Client: The target is a ribbon-helix-helix antitoxin protein from Corynebacterium, with this sequence: MRIEAIEISQHEGDTLYFRTEHPETGEDRVAQLREAIENGTEFTAEDLLGRIQTIHPDNIEIWEKRRVEDTAL

The starting antibody Fv is: VH: EVQLVQSGAEVKKPGASVKVSCKASGYSITYYWMHWVRQAPGQGLEWIGGIYPKDGDTKYRQKFQGRVTMTADTSTSTVYMELSSLRSEDTAVYYCARGLLGTGRNGFLGAMNVWGQGTLVTVSS VL: DVQVTQSPSSLSASVGDRVTITCRSSQSVTDSNGNSDLSWYLHKPGKAPQLLIYEGSVRKSGVPDRFSGSGSGTDFTLTISSLQPEDFATYYCMQYYEAPATFGQGTKVEIK

Predicted starting complex, target first:
């Protein structure tokens, strides 16, 4: 099944993928990422592999929303 | 908090040069394009150019090509803009501004989220 | 170069009024994915410009809900739904679709 995800390419480290909303609470993760980028604060969320990731905006090369396979990667 | 603090006002004669500094705090400047924008009295805002501190890559608006030089010092978190061969029409407030990640399609332009307080440069004979 | 033209150049309005400012670019600043490379700024004398809206319609965190951006392609609108006394300022749009980045000429909003 394909889902819309946040794709983040980092200056250092792997490309990471996050759901655009928290699967249980519906919390808007795109808005959280935008706010983190605006304020220079860390973004923390569970990636599509179930791992908690923390990203500082200074290490973001590019991010975008795109459709990806939800294979429980 | 992300902040940009610029050097103080300058008064110059025609033909001189001016170098304005922009010191950043609250983030690492390395991977962010820093832009310079000016506003002459009674005029709107005008983009001058920008610099990518990681490698020193610069892009300048054509009308400033040959007269403007932008440099960055990541160790002091400071970006500089030098404008040479000053004329009276260069009298303006000069701003540095940091682009916002994830905006823009071309990799160097973006929305300008954080601005310095401005530096008045006056060119008079 | 992409030219950007604002309308009106100035306006006077009362507290509580709905204010609409338009920005028109000489070519599309919206890409094939629907992303608009257009931002709006508030500028008061003696202060740096402040980002209000980016990507055509995304309100920056902390900007009051009364500010909204809309439009695509060549036509963009900033709306202030209920003008407040602190909204007296000059407003600029800027395109960042291609270099050189260009600003509209500004719209001065005066409160009566």

Consultant: Every structure and binding outcome here comes from computational prediction, with nothing measured.

Client: Numbering each chain sequentially, the first trial combines heavy-chain Y32->L with light-chain V58->N and R59->G. What happens?

Consultant: Predicted binding is greatly reduced. In the starting template, heavy-chain Y32 hydrogen-bonds to the backbone of target P57 and D58 and to the D58 side chain. Light-chain V58 rests against target R34, while light-chain R59 has no steady partner. The variant cannot be placed reliably, so its contacts are unknown, and no single mutation can be blamed.

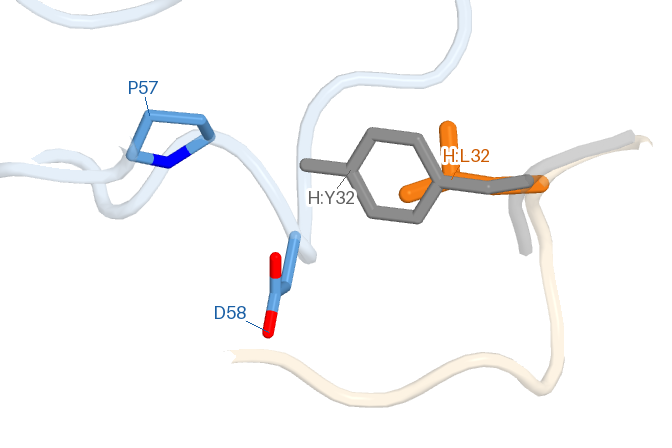
Heavy-chain Y32->L is overlaid on the template's pose near target P57 and D58, with the old side chain gray, the new one orange and target residues blue. Only one of the repeated predictions is pictured each time, with dashes for its possible hydrogen bonds; some don't hold up in repeat predictions, and the text doesn't count them.

Client: What about heavy-chain L100->M?

Consultant: It sharply reduces predicted binding. L100, in CDR-H3, lies against target I37 and E38, and with methionine no dependable arrangement emerges. Both residues are hydrophobic, so leucine's branched shape may fit better than a longer, more flexible chain.

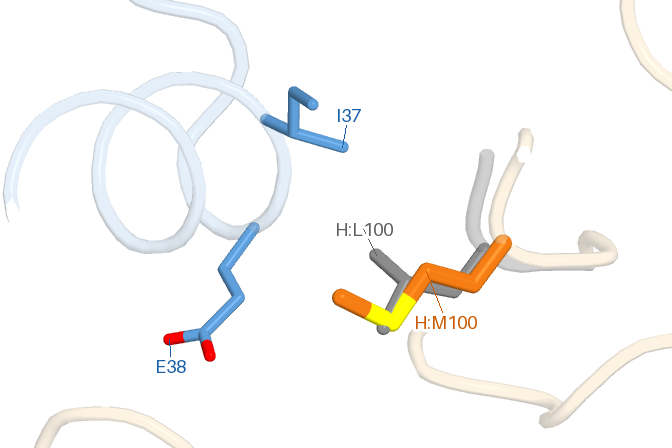
Heavy-chain L100->M is overlaid on the template's pose beside target I37 and E38.

Client: And heavy-chain Y31->W and Y32->F with light-chain Y54->W?

Consultant: Predicted binding is much reduced, and the complex becomes uncertain. In the template, heavy-chain Y31 touches target H11, while heavy-chain Y32 and light-chain Y54 hydrogen-bond to target D58 and E38, respectively. All three stay aromatic but lose their hydroxyls, and two grow larger. Either effect could contribute.

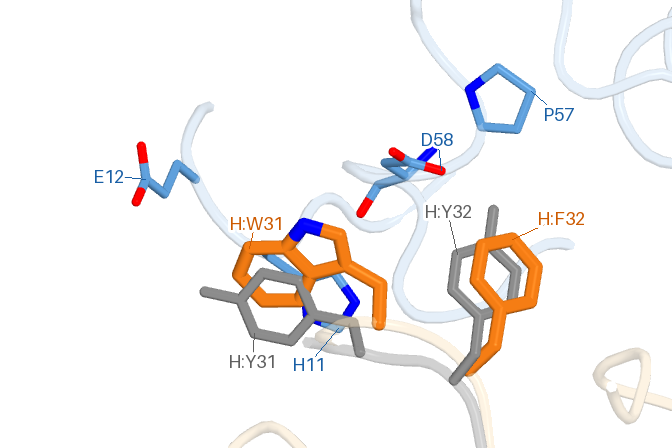
Heavy-chain Y31->W and Y32->F are overlaid on the template's pose near target H11, E12, P57 and D58.

Client: How do heavy-chain Y32->Q, L101->I and N106->R fare together?

Consultant: Predicted binding is improved, and this becomes the template. Q32 gives up tyrosine's hydrogen bonds and only grazes target P57 and D58. I101 settles against target I60, which leucine only brushed, and R106 lightly meets target I62, where asparagine had no steady contact.

Elsewhere in CDR-H3, R98 gains a hydrogen bond to the backbone of target I37, T103 leans on target W63, and G104 pairs its backbone with that of W63. A better-seated loop may explain the gain, though this trial cannot apportion credit.

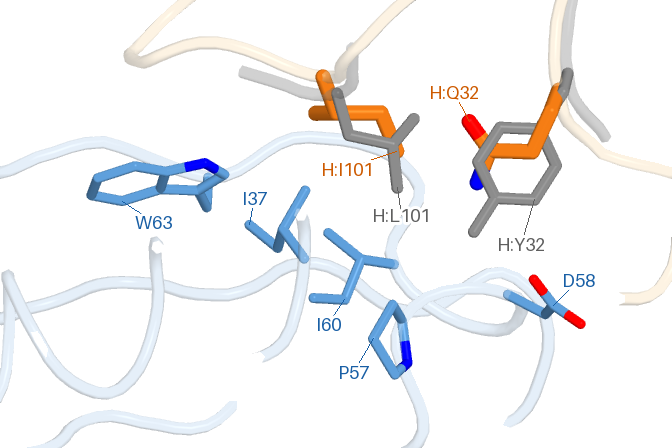
Heavy-chain L101->I and Y32->Q are shown with target I37, P57, D58, I60 and W63.

Client: What does light-chain Y54->Q do?

Consultant: Predicted binding is heavily reduced. This framework tyrosine both lies against and hydrogen-bonds to target E38, and the variant has no reliable placement. Glutamine can donate a hydrogen bond too, but probably lacks the reach and rigid support of the ring.

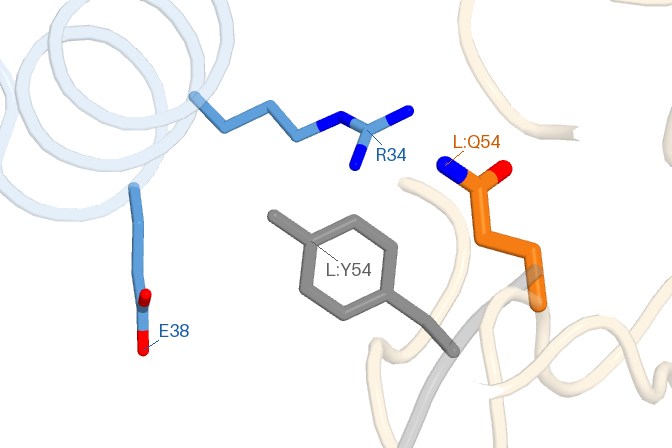
Light-chain Y54->Q is shown with target R34 and E38.

Client: How about heavy-chain G104->F and R106->G with light-chain R59->L?

Consultant: That combination reduces predicted binding. Heavy-chain F104 loses the backbone bond to target W63 and just brushes I62, as position 106 does before and after. Light-chain L59 drops a faint contact with target E38, while heavy-chain I101 gains packing on target I37. Glycine at 104 may permit the shape needed for backbone pairing, but its effect is not isolated.

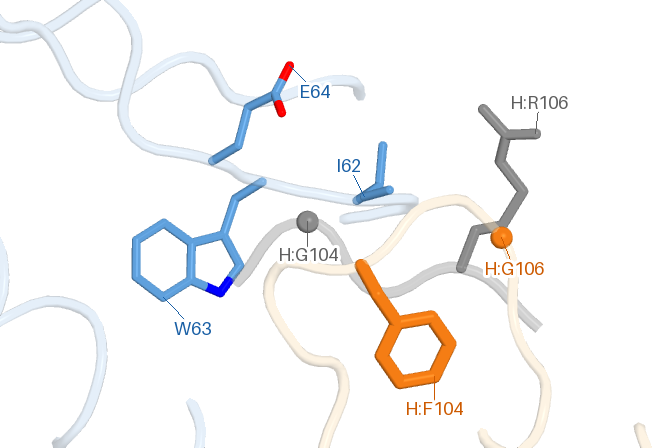
Heavy-chain G104->F and R106->G are shown with target I62, W63 and E64.

Client: What follows from heavy-chain R98->E?

Consultant: Predicted binding is strongly reduced, leaving no trustworthy model of the complex. R98 hydrogen-bonds to the backbone of target I37. Glutamate cannot donate that bond, and its negative charge may be unwelcome near target E38.

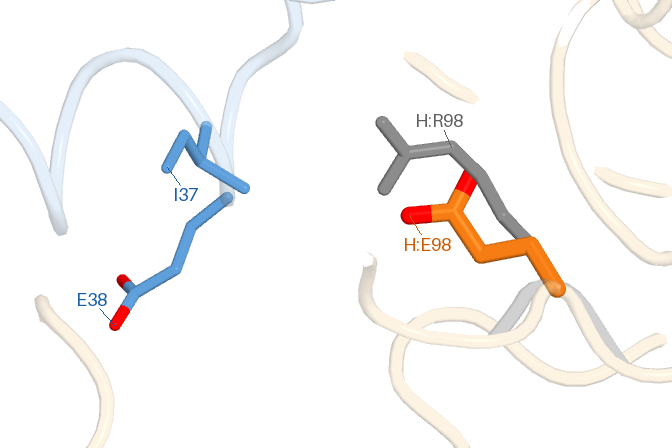
Heavy-chain R98->E is overlaid on the template's pose beside target I37 and E38.

Client: And heavy-chain I101->L?

Consultant: Restoring leucine improves predicted binding, and the mutation is carried forward. Isoleucine packs against target I60, whereas leucine also reaches W63, perhaps because it branches farther from the backbone. Heavy-chain Q32 gains a hydrogen bond to target D58 and heavy-chain R106 a salt bridge to target E61, although heavy-chain Y31 leaves target H11. The earlier triple mutation thus seems to owe its gain to Q32, R106 or both.

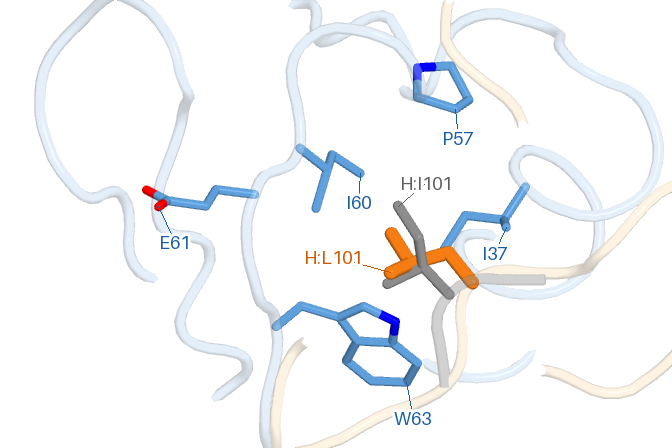
Heavy-chain I101->L is shown with target I37, P57, I60, E61 and W63.

Client: What happens with heavy-chain L101->S?

Consultant: Predicted binding is greatly reduced. Serine still meets target I60 and adds a hydrogen bond to the P57 backbone, but no longer packs against W63. The bond from heavy-chain Q32 to target D58 also goes, as does light-chain S61's contact with target E35. The new polar bond apparently cannot replace leucine's hydrophobic surface.

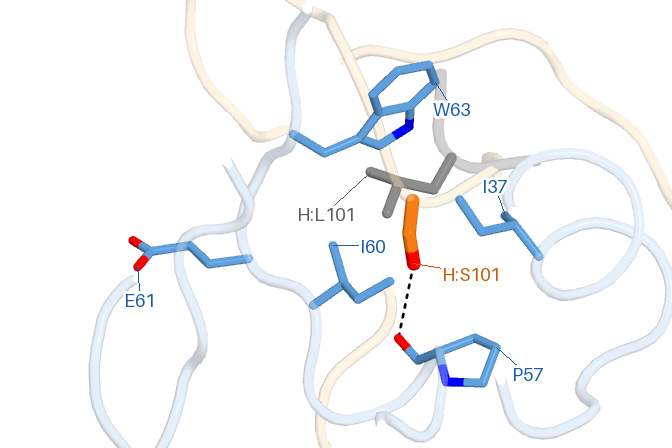
Heavy-chain L101->S is shown with target I37, P57, I60, E61 and W63.

Client: How does heavy-chain T103->P fare?

Consultant: Predicted binding is improved, making this the template. Proline keeps threonine's contact with target W63 and adds E64. Light-chain N33 also meets target E64, light-chain S61 gains a hydrogen bond to target E38, and heavy-chain Y31 returns to target H11. Heavy-chain Q32 loses its bond to target D58. Proline's restricted backbone may hold CDR-H3 in a shape that suits the target strand.

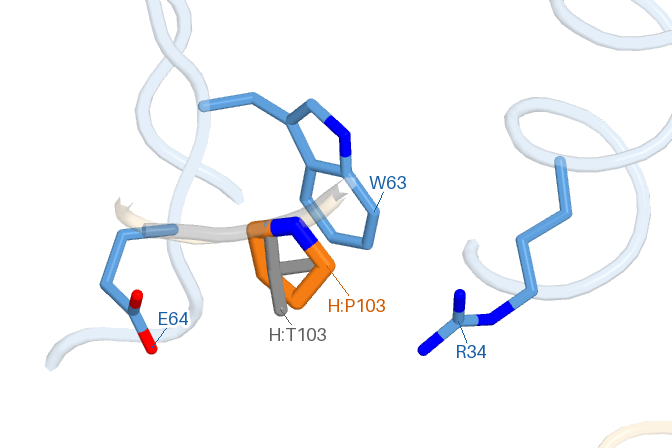
Heavy-chain T103->P is shown with target R34, W63 and E64.

Client: What about light-chain Y54->F?

Consultant: It reduces predicted binding severely. Without the hydroxyl, the ring loses both its hydrogen bond and its packing with target E38, and lies against R34 instead. Heavy-chain P103 and R106 and light-chain S61 lose their packing on target E64, I62 and E35, respectively. Together with the glutamine result, this suggests the position needs both ring and hydroxyl.

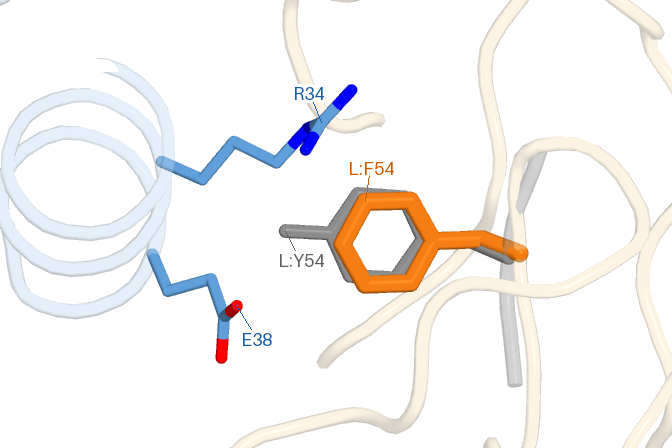
Light-chain Y54->F is shown with target R34 and E38.

Client: And heavy-chain R105->L and R106->E with light-chain S61->G?

Consultant: Predicted binding is much reduced. Light-chain G61 keeps the backbone bond to target E38, but loses serine's other bond there and its packing on E35. Both heavy-chain positions keep their contacts, while heavy-chain P103 and light-chain N33 and N35 let go of target E64. Removing two positive charges and adding a negative one may suit this acidic surface poorly, though that cannot be separated from losing serine.

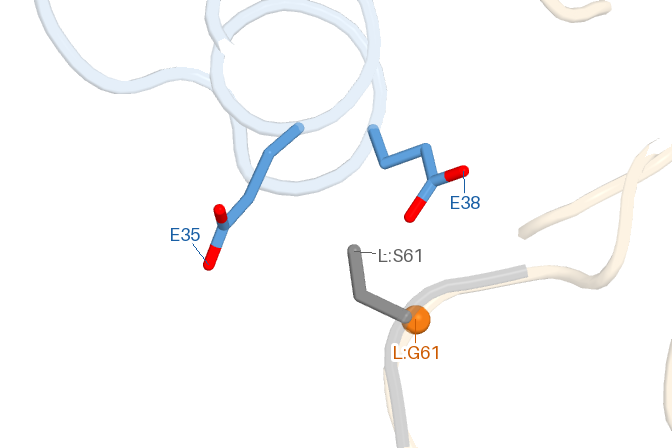
Light-chain S61->G is shown with target E35 and E38.

Client: What does heavy-chain L101->P do?

Consultant: Predicted binding is reduced. Proline sits against target I37 in place of leucine's partners, I60 and W63, and light-chain S61 slips off target E35. The compact ring probably cannot span the same hydrophobic patch.

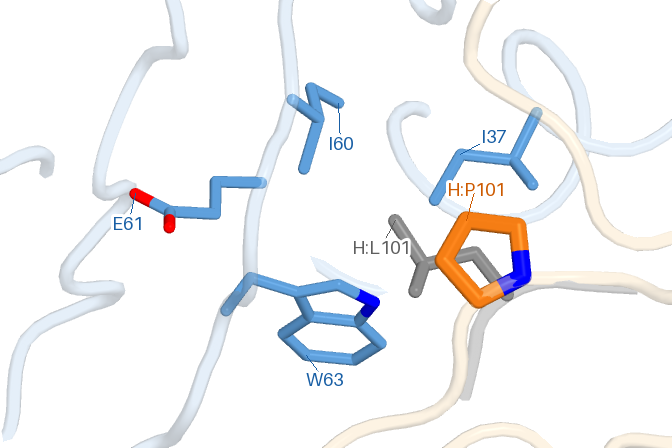
Heavy-chain L101->P is shown with target I37, I60, E61 and W63.

Client: How about light-chain N33->D?

Consultant: Predicted binding is essentially unchanged, so the template stays. N33, in CDR-L1, touches target E64, while aspartate has no steady contact, possibly through charge repulsion. Heavy-chain P103 and light-chain N35 lose E64 too. The contacts do not explain the neutral result, unless those with E64 contribute little.

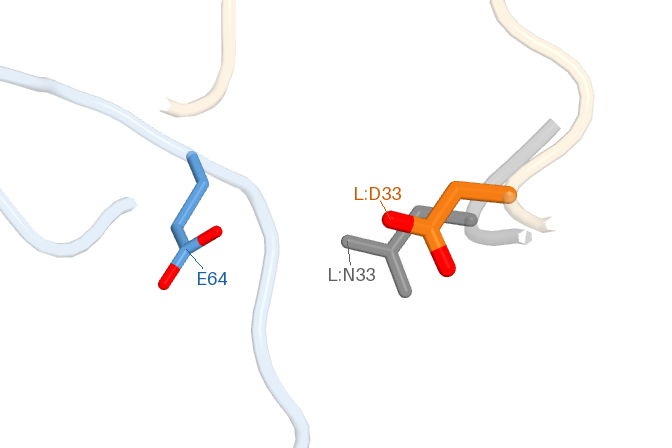
Light-chain N33->D is shown with target E64.

Client: What happens with heavy-chain L101->W?

Consultant: Predicted binding is sharply reduced. Tryptophan keeps target I60 but trades W63 for I37. Light-chain N33 and N35 lose target E64, and light-chain S61 loses a hydrogen bond to target E38. The large ring may shift the loop and disturb the neighboring chain's fit.

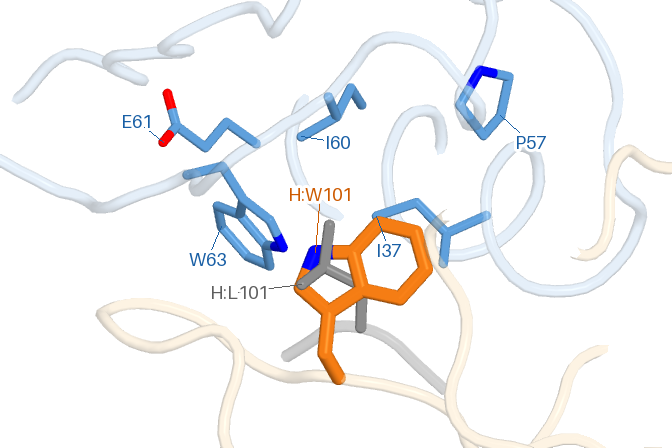
Heavy-chain L101->W is shown with target I37, P57, I60, E61 and W63.

Client: And heavy-chain G102->Y, P103->L and R105->Y?

Consultant: Together they greatly reduce predicted binding. Y102, like glycine, only skims target W63. L103 keeps target W63 and E64 and adds K65, while Y105 grazes I62 but no longer E61. Light-chain contacts with target E64 disappear, along with a bond from light-chain S61 to target E38. Replacing both glycine and proline may reshape the loop, but no mutation is isolated.

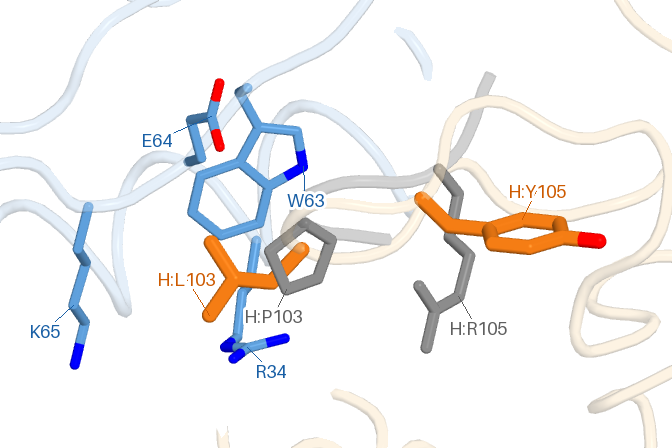
Heavy-chain P103->L and R105->Y are shown with target R34, W63, E64 and K65.

Client: Which design comes out best overall?

Consultant: The template carrying heavy-chain Y32->Q, T103->P and N106->R, with L101 restored. Its predicted binding is greatly improved over the start, and its modelled interface is moderately confident. Its sequence is: VH: EVQLVQSGAEVKKPGASVKVSCKASGYSITYQWMHWVRQAPGQGLEWIGGIYPKDGDTKYRQKFQGRVTMTADTSTSTVYMELSSLRSEDTAVYYCARGLLGPGRRGFLGAMNVWGQGTLVTVSS VL: DVQVTQSPSSLSASVGDRVTITCRSSQSVTDSNGNSDLSWYLHKPGKAPQLLIYEGSVRKSGVPDRFSGSGSGTDFTLTISSLQPEDFATYYCMQYYEAPATFGQGTKVEIK

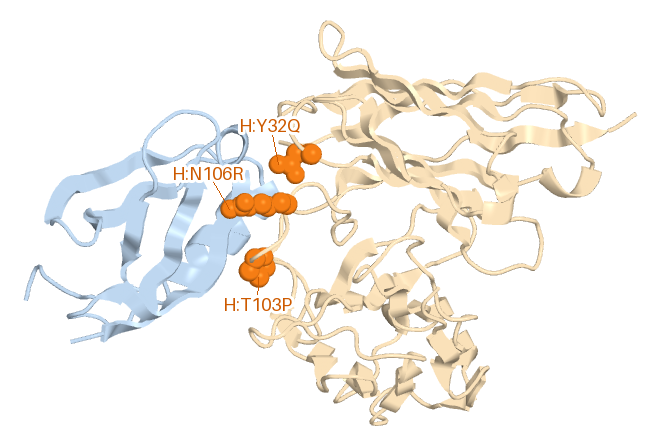
The final complex shows the target in pale blue and the binder in pale orange, with side chains that differ from the start as orange spheres.

Client: What does this target want from a binder?

Consultant: The predictions favor holding two patches at once. On the target helix from R34 to E38, they favor tyrosine at light-chain 54, arginine at heavy-chain 98 for backbone hydrogen bonding, and leucine at heavy-chain 100 for packing. Heavy-chain N113 and light-chain V58, S61 and E55, which forms a salt bridge with target R34, add contacts whose individual worth is untested.

Along target I60 to W63, they favor leucine at heavy-chain 101, the only residue tried there that packs on both, and proline at 103. Heavy-chain G104, with its backbone pairing, and Q32 and R106 are supported only by combined mutations. Heavy-chain S28 and Y31 extend the interface to target D58 and H11.

The predictions argue against shrinking or enlarging heavy-chain L101, putting an acid at heavy-chain 98, or assuming a similar residue will do: even removing the hydroxyl of light-chain Y54 greatly reduces predicted binding.